How does a nanobody grip a surface that mixes exposed backbone, an aromatic ring, polar amides and charged side chains? Each calls for different chemistry, and burying a polar group without a partner has a cost. That is the problem posed by this site on a DUF1257 domain-containing protein from an unclassified Nostoc.

Target: MSHFSQIAVKFKDQSCLVEALQRLGFYPQIHHKPVNLYGYQGDKREQVAHIVVPRNQISYDSNDLGFYWNGFEYECLISEFDQRWGQAARDKGLGSQFVPKLQEQY

Starting nanobody: QVQLVESGGGLVQPGGSLRLSCAASGITFSKYAAGWYRQAPGKQRELVARSLTDGSTFYADSVKGRFTISRDNDKSTVYLQMNSLKPEDTAVYYCNIASYDYDTGEFFESWGQGTQVTVSS

Modelled complex:
Amino acid sequence: MSHFSQIAVKFKDQSCLVEALQRLGFYPQIHHKPVNLYGYQGDKREQVAHIVVPRNQISYDSNDLGFYWNGFEYECLISEFDQRWGQAARDKGLGSQFVPKLQEQY
Amino acid sequence: QVQLVESGGGLVQPGGSLRLSCAASGITFSKYAAGWYRQAPGKQRELVARSLTDGSTFYADSVKGRFTISRDNDKSTVYLQMNSLKPEDTAVYYCNIASYDYDTGEFFESWGQGTQVTVSS
Repeated sequence: MSHFSQIAVKFKDQSCLVEALQRLGFYPQIHHKPVNLYGYQGDKREQVAHIVVPRNQISYDSNDLGFYWNGFEYECLISEFDQRWGQAARDKGLGSQFVPKLQEQY
Repeated sequence: QVQLVESGGGLVQPGGSLRLSCAASGITFSKYAAGWYRQAPGKQRELVARSLTDGSTFYADSVKGRFTISRDNDKSTVYLQMNSLKPEDTAVYYCNIASYDYDTGEFFESWGQGTQVTVSS
């Protein structure tokens, strides 16, 4: 069962998004062709992204964090569990303030 | 093996200043990004400032212009100079180090035990 939320974000510049993530303490991987995200069990999920923060940078029981380029802007693919209930992920900043904080650093 | 020991916290009046220190051992400090995070009771831990290995620094908007991060690789220490302190800066401040190997995908991270900063009249 997929637990990713897909959130429209107003990020159009790859370098600015990557730098904002790095400022928040994440080390994103950039892929020319989108790659599948991995879920908290280490399982390959159907969702794909061009920019991936692997889950080991969040918590061993977290999903990957992803940003998918839709041809116009990036869409954020984020674990609903990590945002709402995952304490370790929320301590890394993936709670309700993640997108606002990312926009501050963008 | 890796130890991060924060110091310099305490009680201070609004408008006051404190300087936090975090001494690292068991690592080659210059190879790690270092930073400060804070957590107030009942709130999520949040980034305050980061110092990358290339000398770049980044700050949360709430502390820009008031806080300055610096590092001394020879002493394996990262500092946070906190000026113009406000009651909302009250929190436990944690030192963090991290490295990520883009070739292997290996991520390493370590946290200190924290130092309390209390800003109250």

All structures and binding outcomes here are computed, not measured. Positions run sequentially along each chain, with no antibody numbering scheme. Each variant is compared with the baseline, the best design so far.

## Position 100

If we introduce Y to F at position 100, in CDR3, should we expect the binder to improve?

Result: No, expect a decline. Y100 rests against target Y27 and Q57 and hydrogen-bonds to Q29. Phenylalanine lacks the hydroxyl, but the variant docks too uncertainly to reveal the cause.

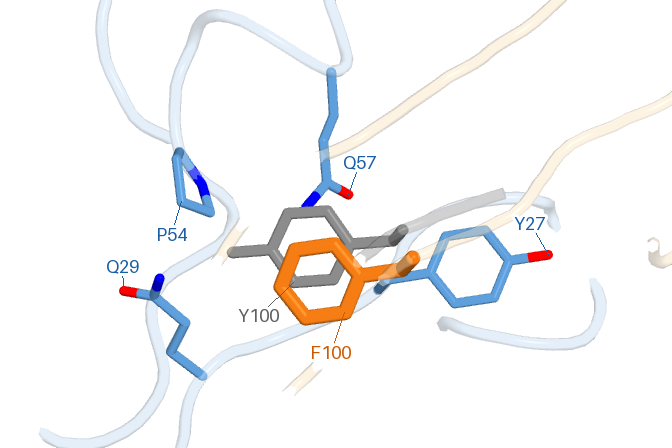
Y to F at position 100 near target Y27, Q29 and Q57, with the old side chain gray, the new orange and target residues blue. Each close-up shows one of several predicted models, with close polar atoms joined by dashes; the description keeps to bonds found in a majority of the models.

## Positions 50 and 98

Is the variant with R to L at position 50 and A to I at position 98 predicted to bind more strongly?

Result: No, it appears weaker. In CDR2, R50 hydrogen-bonds to target Y27 and the Q22 backbone, which leucine's side chain cannot do. In CDR3, A98 only grazes Y27. No reliable pose emerges, and either change could be responsible.

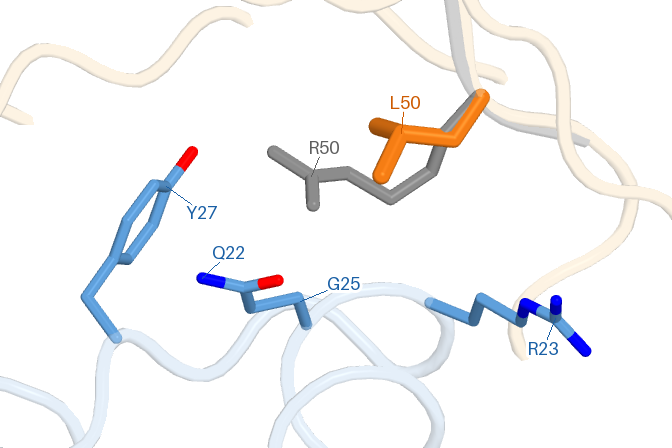
R to L at position 50, overlaid on the earlier pose near target Q22, G25 and Y27.

## Positions 99 and 105

Could S to T at position 99 plus G to N at position 105 weaken the interaction?

Result: Unlikely; they are predicted to strengthen it, and both enter the baseline. These CDR3 contacts don't explain why. Position 99 has no consistent partner before or after, while 105 trades a backbone hydrogen bond to target N56 for a brush with Q29.

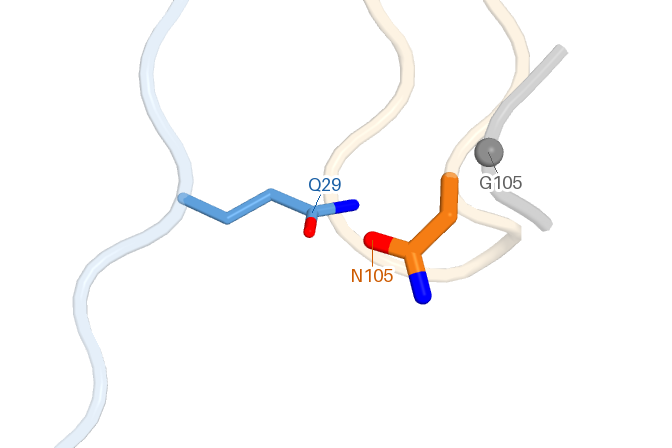
G to N at position 105 beside target Q29.

## Positions 50 and 57

Is predicted binding better after R to Y at position 50 and T to A at position 57?

Result: No, it's much worse, with no dependable pose. Binder T57 hardly reaches target R23, whereas R50 hydrogen-bonds to the backbone of Q22 and R23. Losing arginine is the likelier cause, though the pair doesn't isolate it.

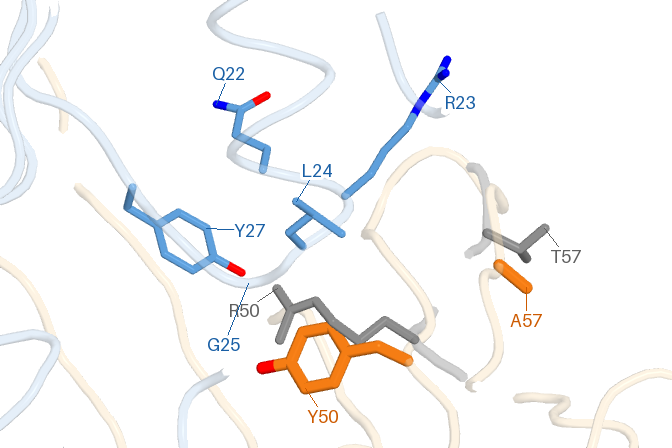
R to Y at position 50 and T to A at position 57 near target Q22, R23 and Y27.

## Position 98

How is predicted binding affected by A to N at position 98?

Result: Positively, so N98 stays. Where alanine grazes target Y27, asparagine packs against it and hydrogen-bonds through both backbone and side chain. An amide can donate and accept, which probably suits this loop and offsets the lost bonds from binder R50 to Y27 and binder Y102 to Q22.

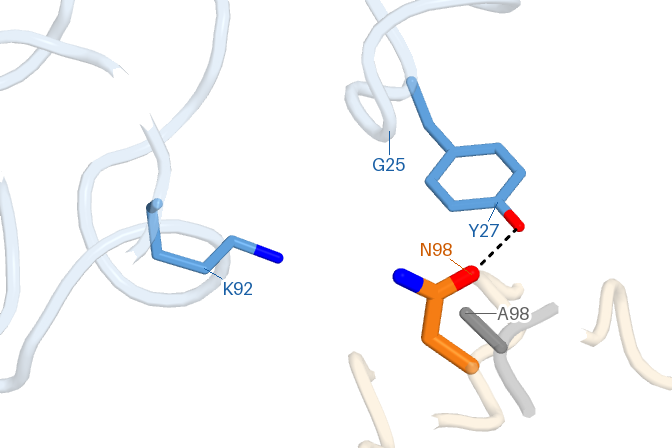
A to N at position 98 with target G25, Y27 and K92.

## Position 100 again

On this baseline, is Y to F at position 100 a predicted gain, a loss or neutral?

Result: A loss. The ring still lies against target Y27 and Q57, but the Q29 hydrogen bond goes, while binder N98 gains one to the G25 backbone. The missing bond alone may not explain the decline.

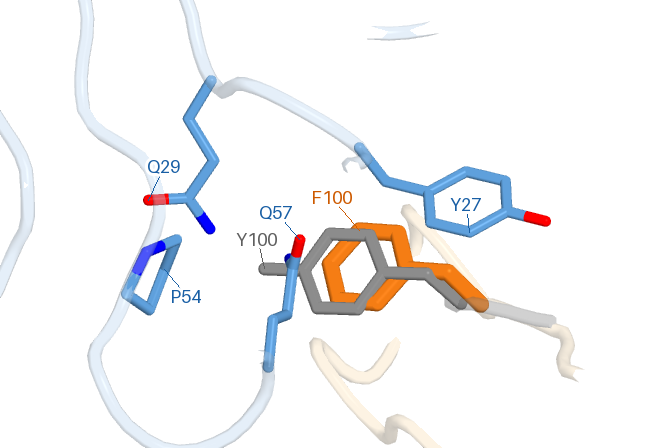
Y to F at position 100 with target Y27, Q29 and Q57.

## Position 58

Should we expect improvement from F to Y at position 58?

Result: Yes, improvement is expected, and Y58 is kept. Both rings sit in CDR2 against target R23, L24 and Q105. A hydroxyl may suit these partly polar surroundings, but the unchanged contacts offer no explanation.

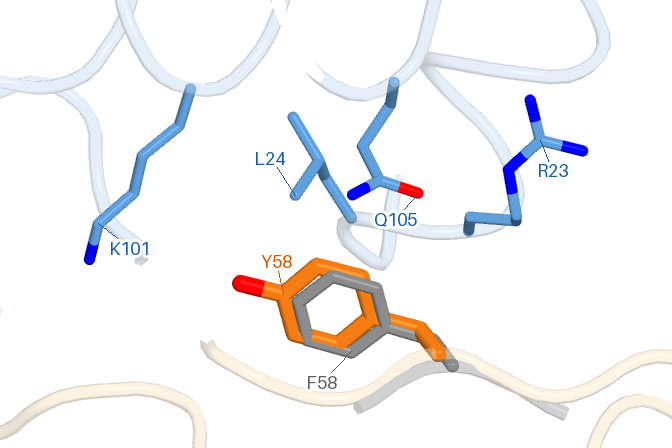
F to Y at position 58 with target R23, L24 and Q105.

## Position 107

Is the variant with F to N at position 107 predicted to bind more strongly?

Result: No, it appears far weaker. In CDR3, F107 covers target Y27, N56 and Q57. Asparagine adds a hydrogen bond to the N56 backbone but loses Y27, and binder L52 and Y58 lose packing too. A small amide probably cannot replace the ring's broad surface.

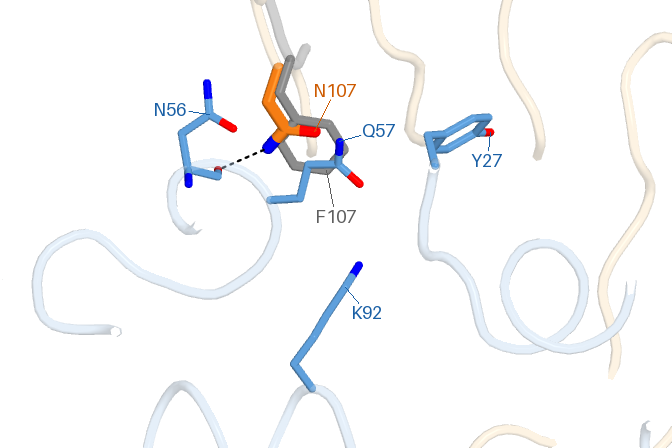
F to N at position 107 with target Y27, N56 and Q57.

## Position 52

Could L to Y at position 52 weaken the interaction?

Result: Yes, a large drop is predicted, and the pose becomes uncertain. L52 nestles from CDR2 against Q22 and R23 on a target helix, where a longer, rigid ring may not fit.

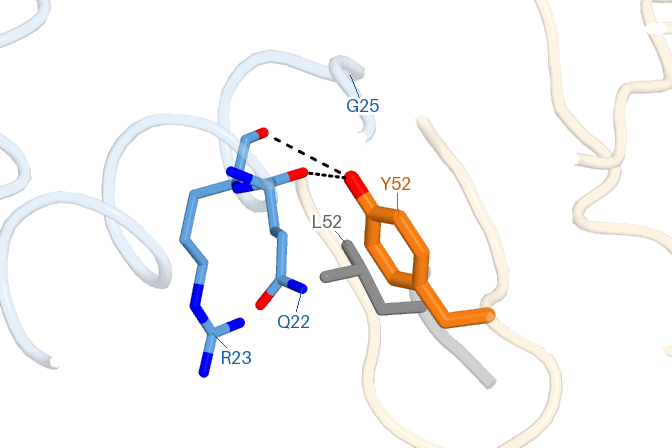
L to Y at position 52 with target Q22, R23 and G25.

## Positions 56 and 107

Is predicted binding better after S to D at position 56 and F to Y at position 107?

Result: Better, yes, and both carry forward. In CDR2, S56 has no steady partner, but negatively charged D56 forms a salt bridge with target R23. Y107 retains the ring's packing and adds a hydrogen bond to target K92. Binder N98 also bonds to the G25 backbone. Either change, or both, could supply the gain.

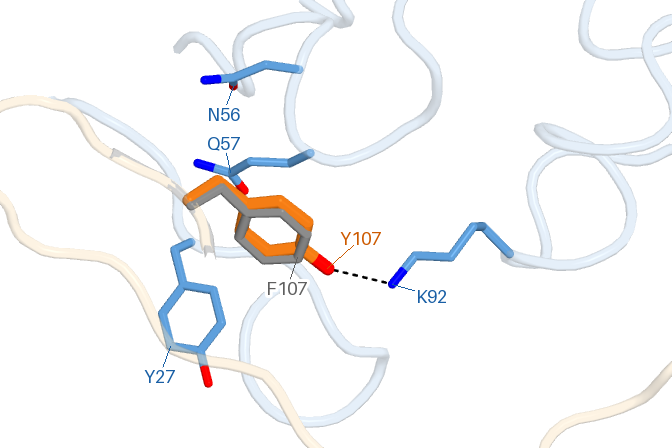
F to Y at position 107 with target Y27, N56, Q57 and K92.

## Positions 99 and 100

How is predicted binding affected by T to L at position 99 and Y to R at position 100?

Result: Very negatively. T99 only skims target Y27, while Y100 packs against it. A flexible, charged arginine may fit there poorly, or leucine may reshape the loop; without a trustworthy pose, we can't tell.

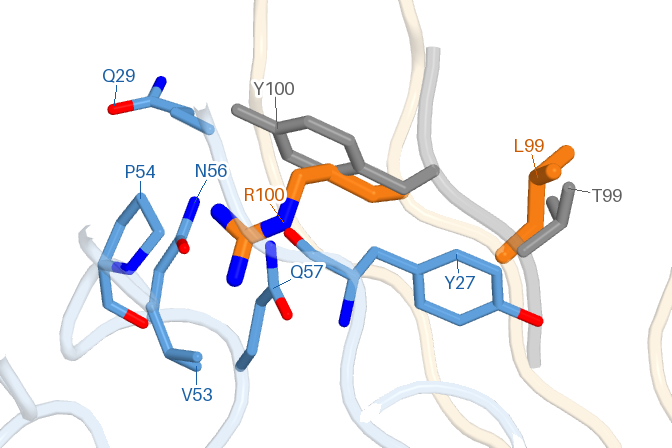
Y to R at position 100 and T to L at position 99, overlaid on the earlier pose near target Y27, Q29 and Q57.

## Position 50

Is R to V at position 50 a predicted gain, a loss or neutral?

Result: A large loss, with no convincing docking. R50 lies against target G25 and hydrogen-bonds to the Q22 and R23 backbone, likely the free carbonyls at a helix end. Valine has neither the reach nor the donors.

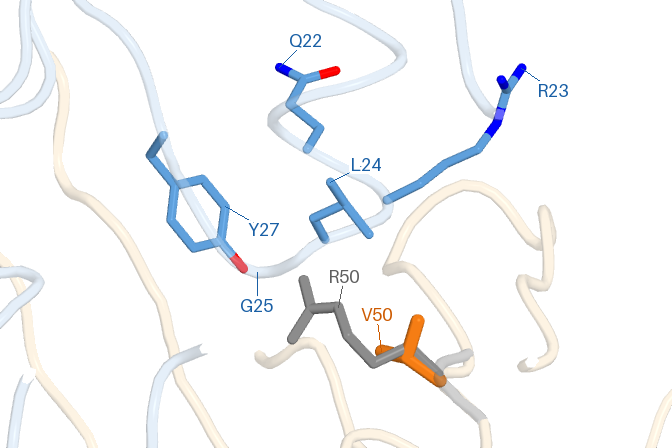
R to V at position 50, overlaid on the earlier pose near target Q22, R23 and G25.

## Positions 58 and 107

Should we expect improvement from Y to N at position 58 and Y to L at position 107?

Result: No, expect a steep decline. Y58 covers target R23, L24 and Q105, and Y107 covers Y27, N56 and Q57. Removing both rings plausibly costs too much packing, but the unresolved pose leaves their shares unknown.

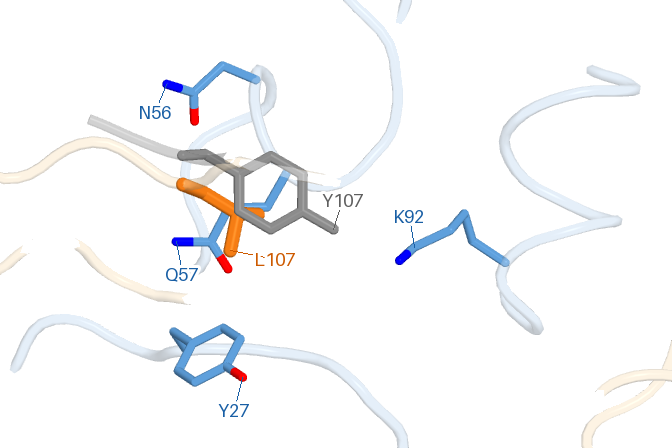
Y to L at position 107, overlaid on the earlier pose near target Y27, N56 and Q57.

## Position 98 again

Is the variant with N to K at position 98 predicted to bind more strongly?

Result: No, it appears weaker. Lysine packs against target G25 and Y27 but loses asparagine's hydrogen bonds to them. Its positive charge also approaches target K92, which loses its bond to binder Y107. Lost bonds and repulsion probably both matter.

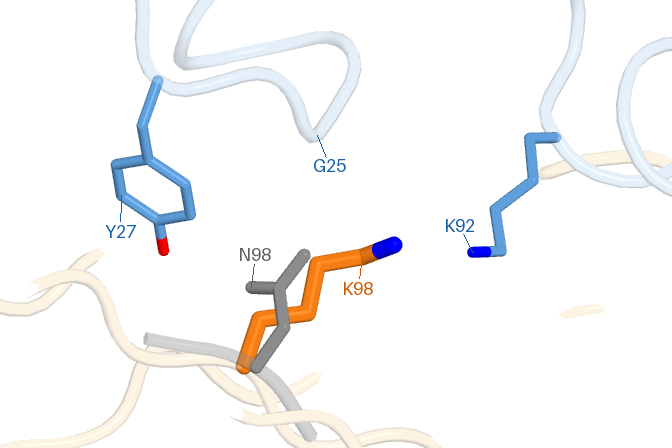
N to K at position 98 with target G25, Y27 and K92.

## Position 100 revisited

Could Y to L at position 100 weaken the interaction?

Result: Unlikely; predicted binding stays similar, so the baseline keeps tyrosine. Leucine holds target Y27 but gives up Q57 and Q29. Binder Y102 and N105 also lose contacts, while framework R45 gains a backbone bond to target D91. The Q29 bond thus seems dispensable, and the contacts don't explain why leucine is tolerated when phenylalanine is not.

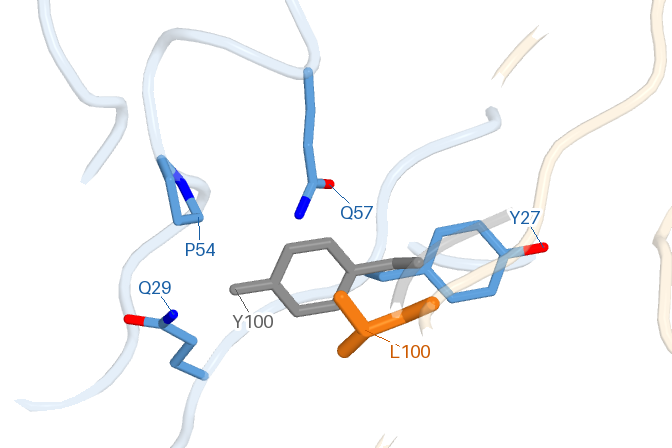
Y to L at position 100 with target Y27, Q29 and Q57.

## Positions 50 and 107

Is predicted binding better after R to S at position 50 and Y to T at position 107?

Result: No, it's far worse, and no credible pose remains. Serine is probably too short for the target's Q22 and R23 backbone, and threonine too small to cover Y27. Either could account for the drop.

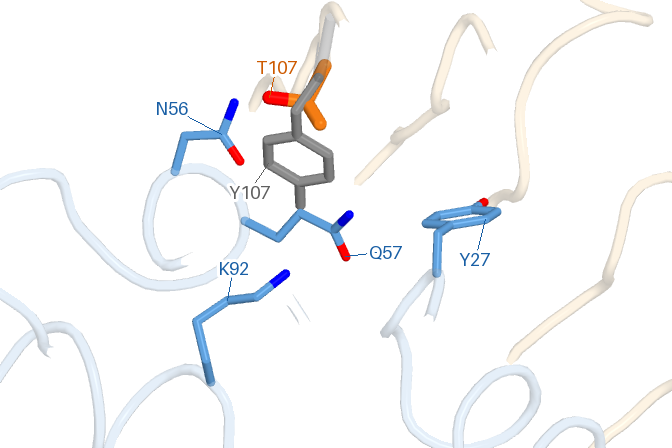
Y to T at position 107, overlaid on the earlier pose near target Y27, N56 and K92.

## Position 50 again

How is predicted binding affected by R to W at position 50?

Result: Very negatively, with docking left uncertain. Tryptophan offers bulk and a ring NH, but apparently cannot mimic arginine's flexible approach to the target's Q22 and R23 backbone.

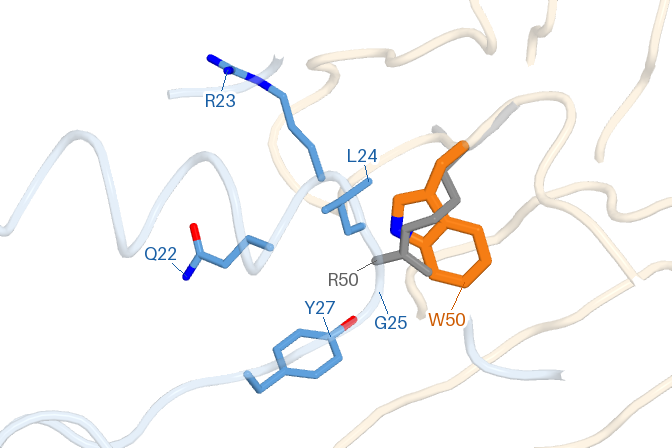
R to W at position 50, overlaid on the earlier pose near target Q22, R23 and G25.

## What this target wants

The best design carries D56, Y58, N98, T99, N105 and Y107. It is predicted to bind far better than the start, with a confidently modelled interface.

Final nanobody: QVQLVESGGGLVQPGGSLRLSCAASGITFSKYAAGWYRQAPGKQRELVARSLTDGDTYYADSVKGRFTISRDNDKSTVYLQMNSLKPEDTAVYYCNINTYDYDTNEYFESWGQGTQVTVSS

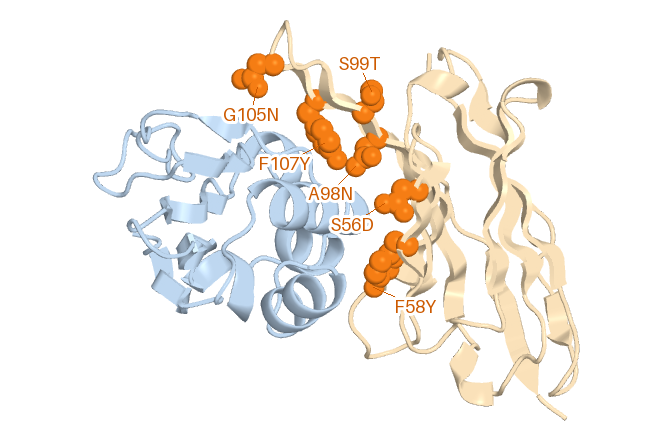
The final complex, with the target pale blue, the binder pale orange and changed side chains as orange spheres.

At the target's Q22–L24 helix end, the predictions favor binder R50 bonding to the backbone, with leucine at 52 and tyrosine at 58 for packing. Around target Y27, they favor a neutral amide at binder 98 and an aromatic ring at 107, while 100 accepts tyrosine or leucine. Binder D56 and Y107 offer partners for target R23 and K92, though they are only tested together, as are T99 and N105.

The predictions argue against replacing R50, putting tyrosine at 52, shrinking the ring at 107, using phenylalanine at 100, or placing a positive charge at 98, next to target K92.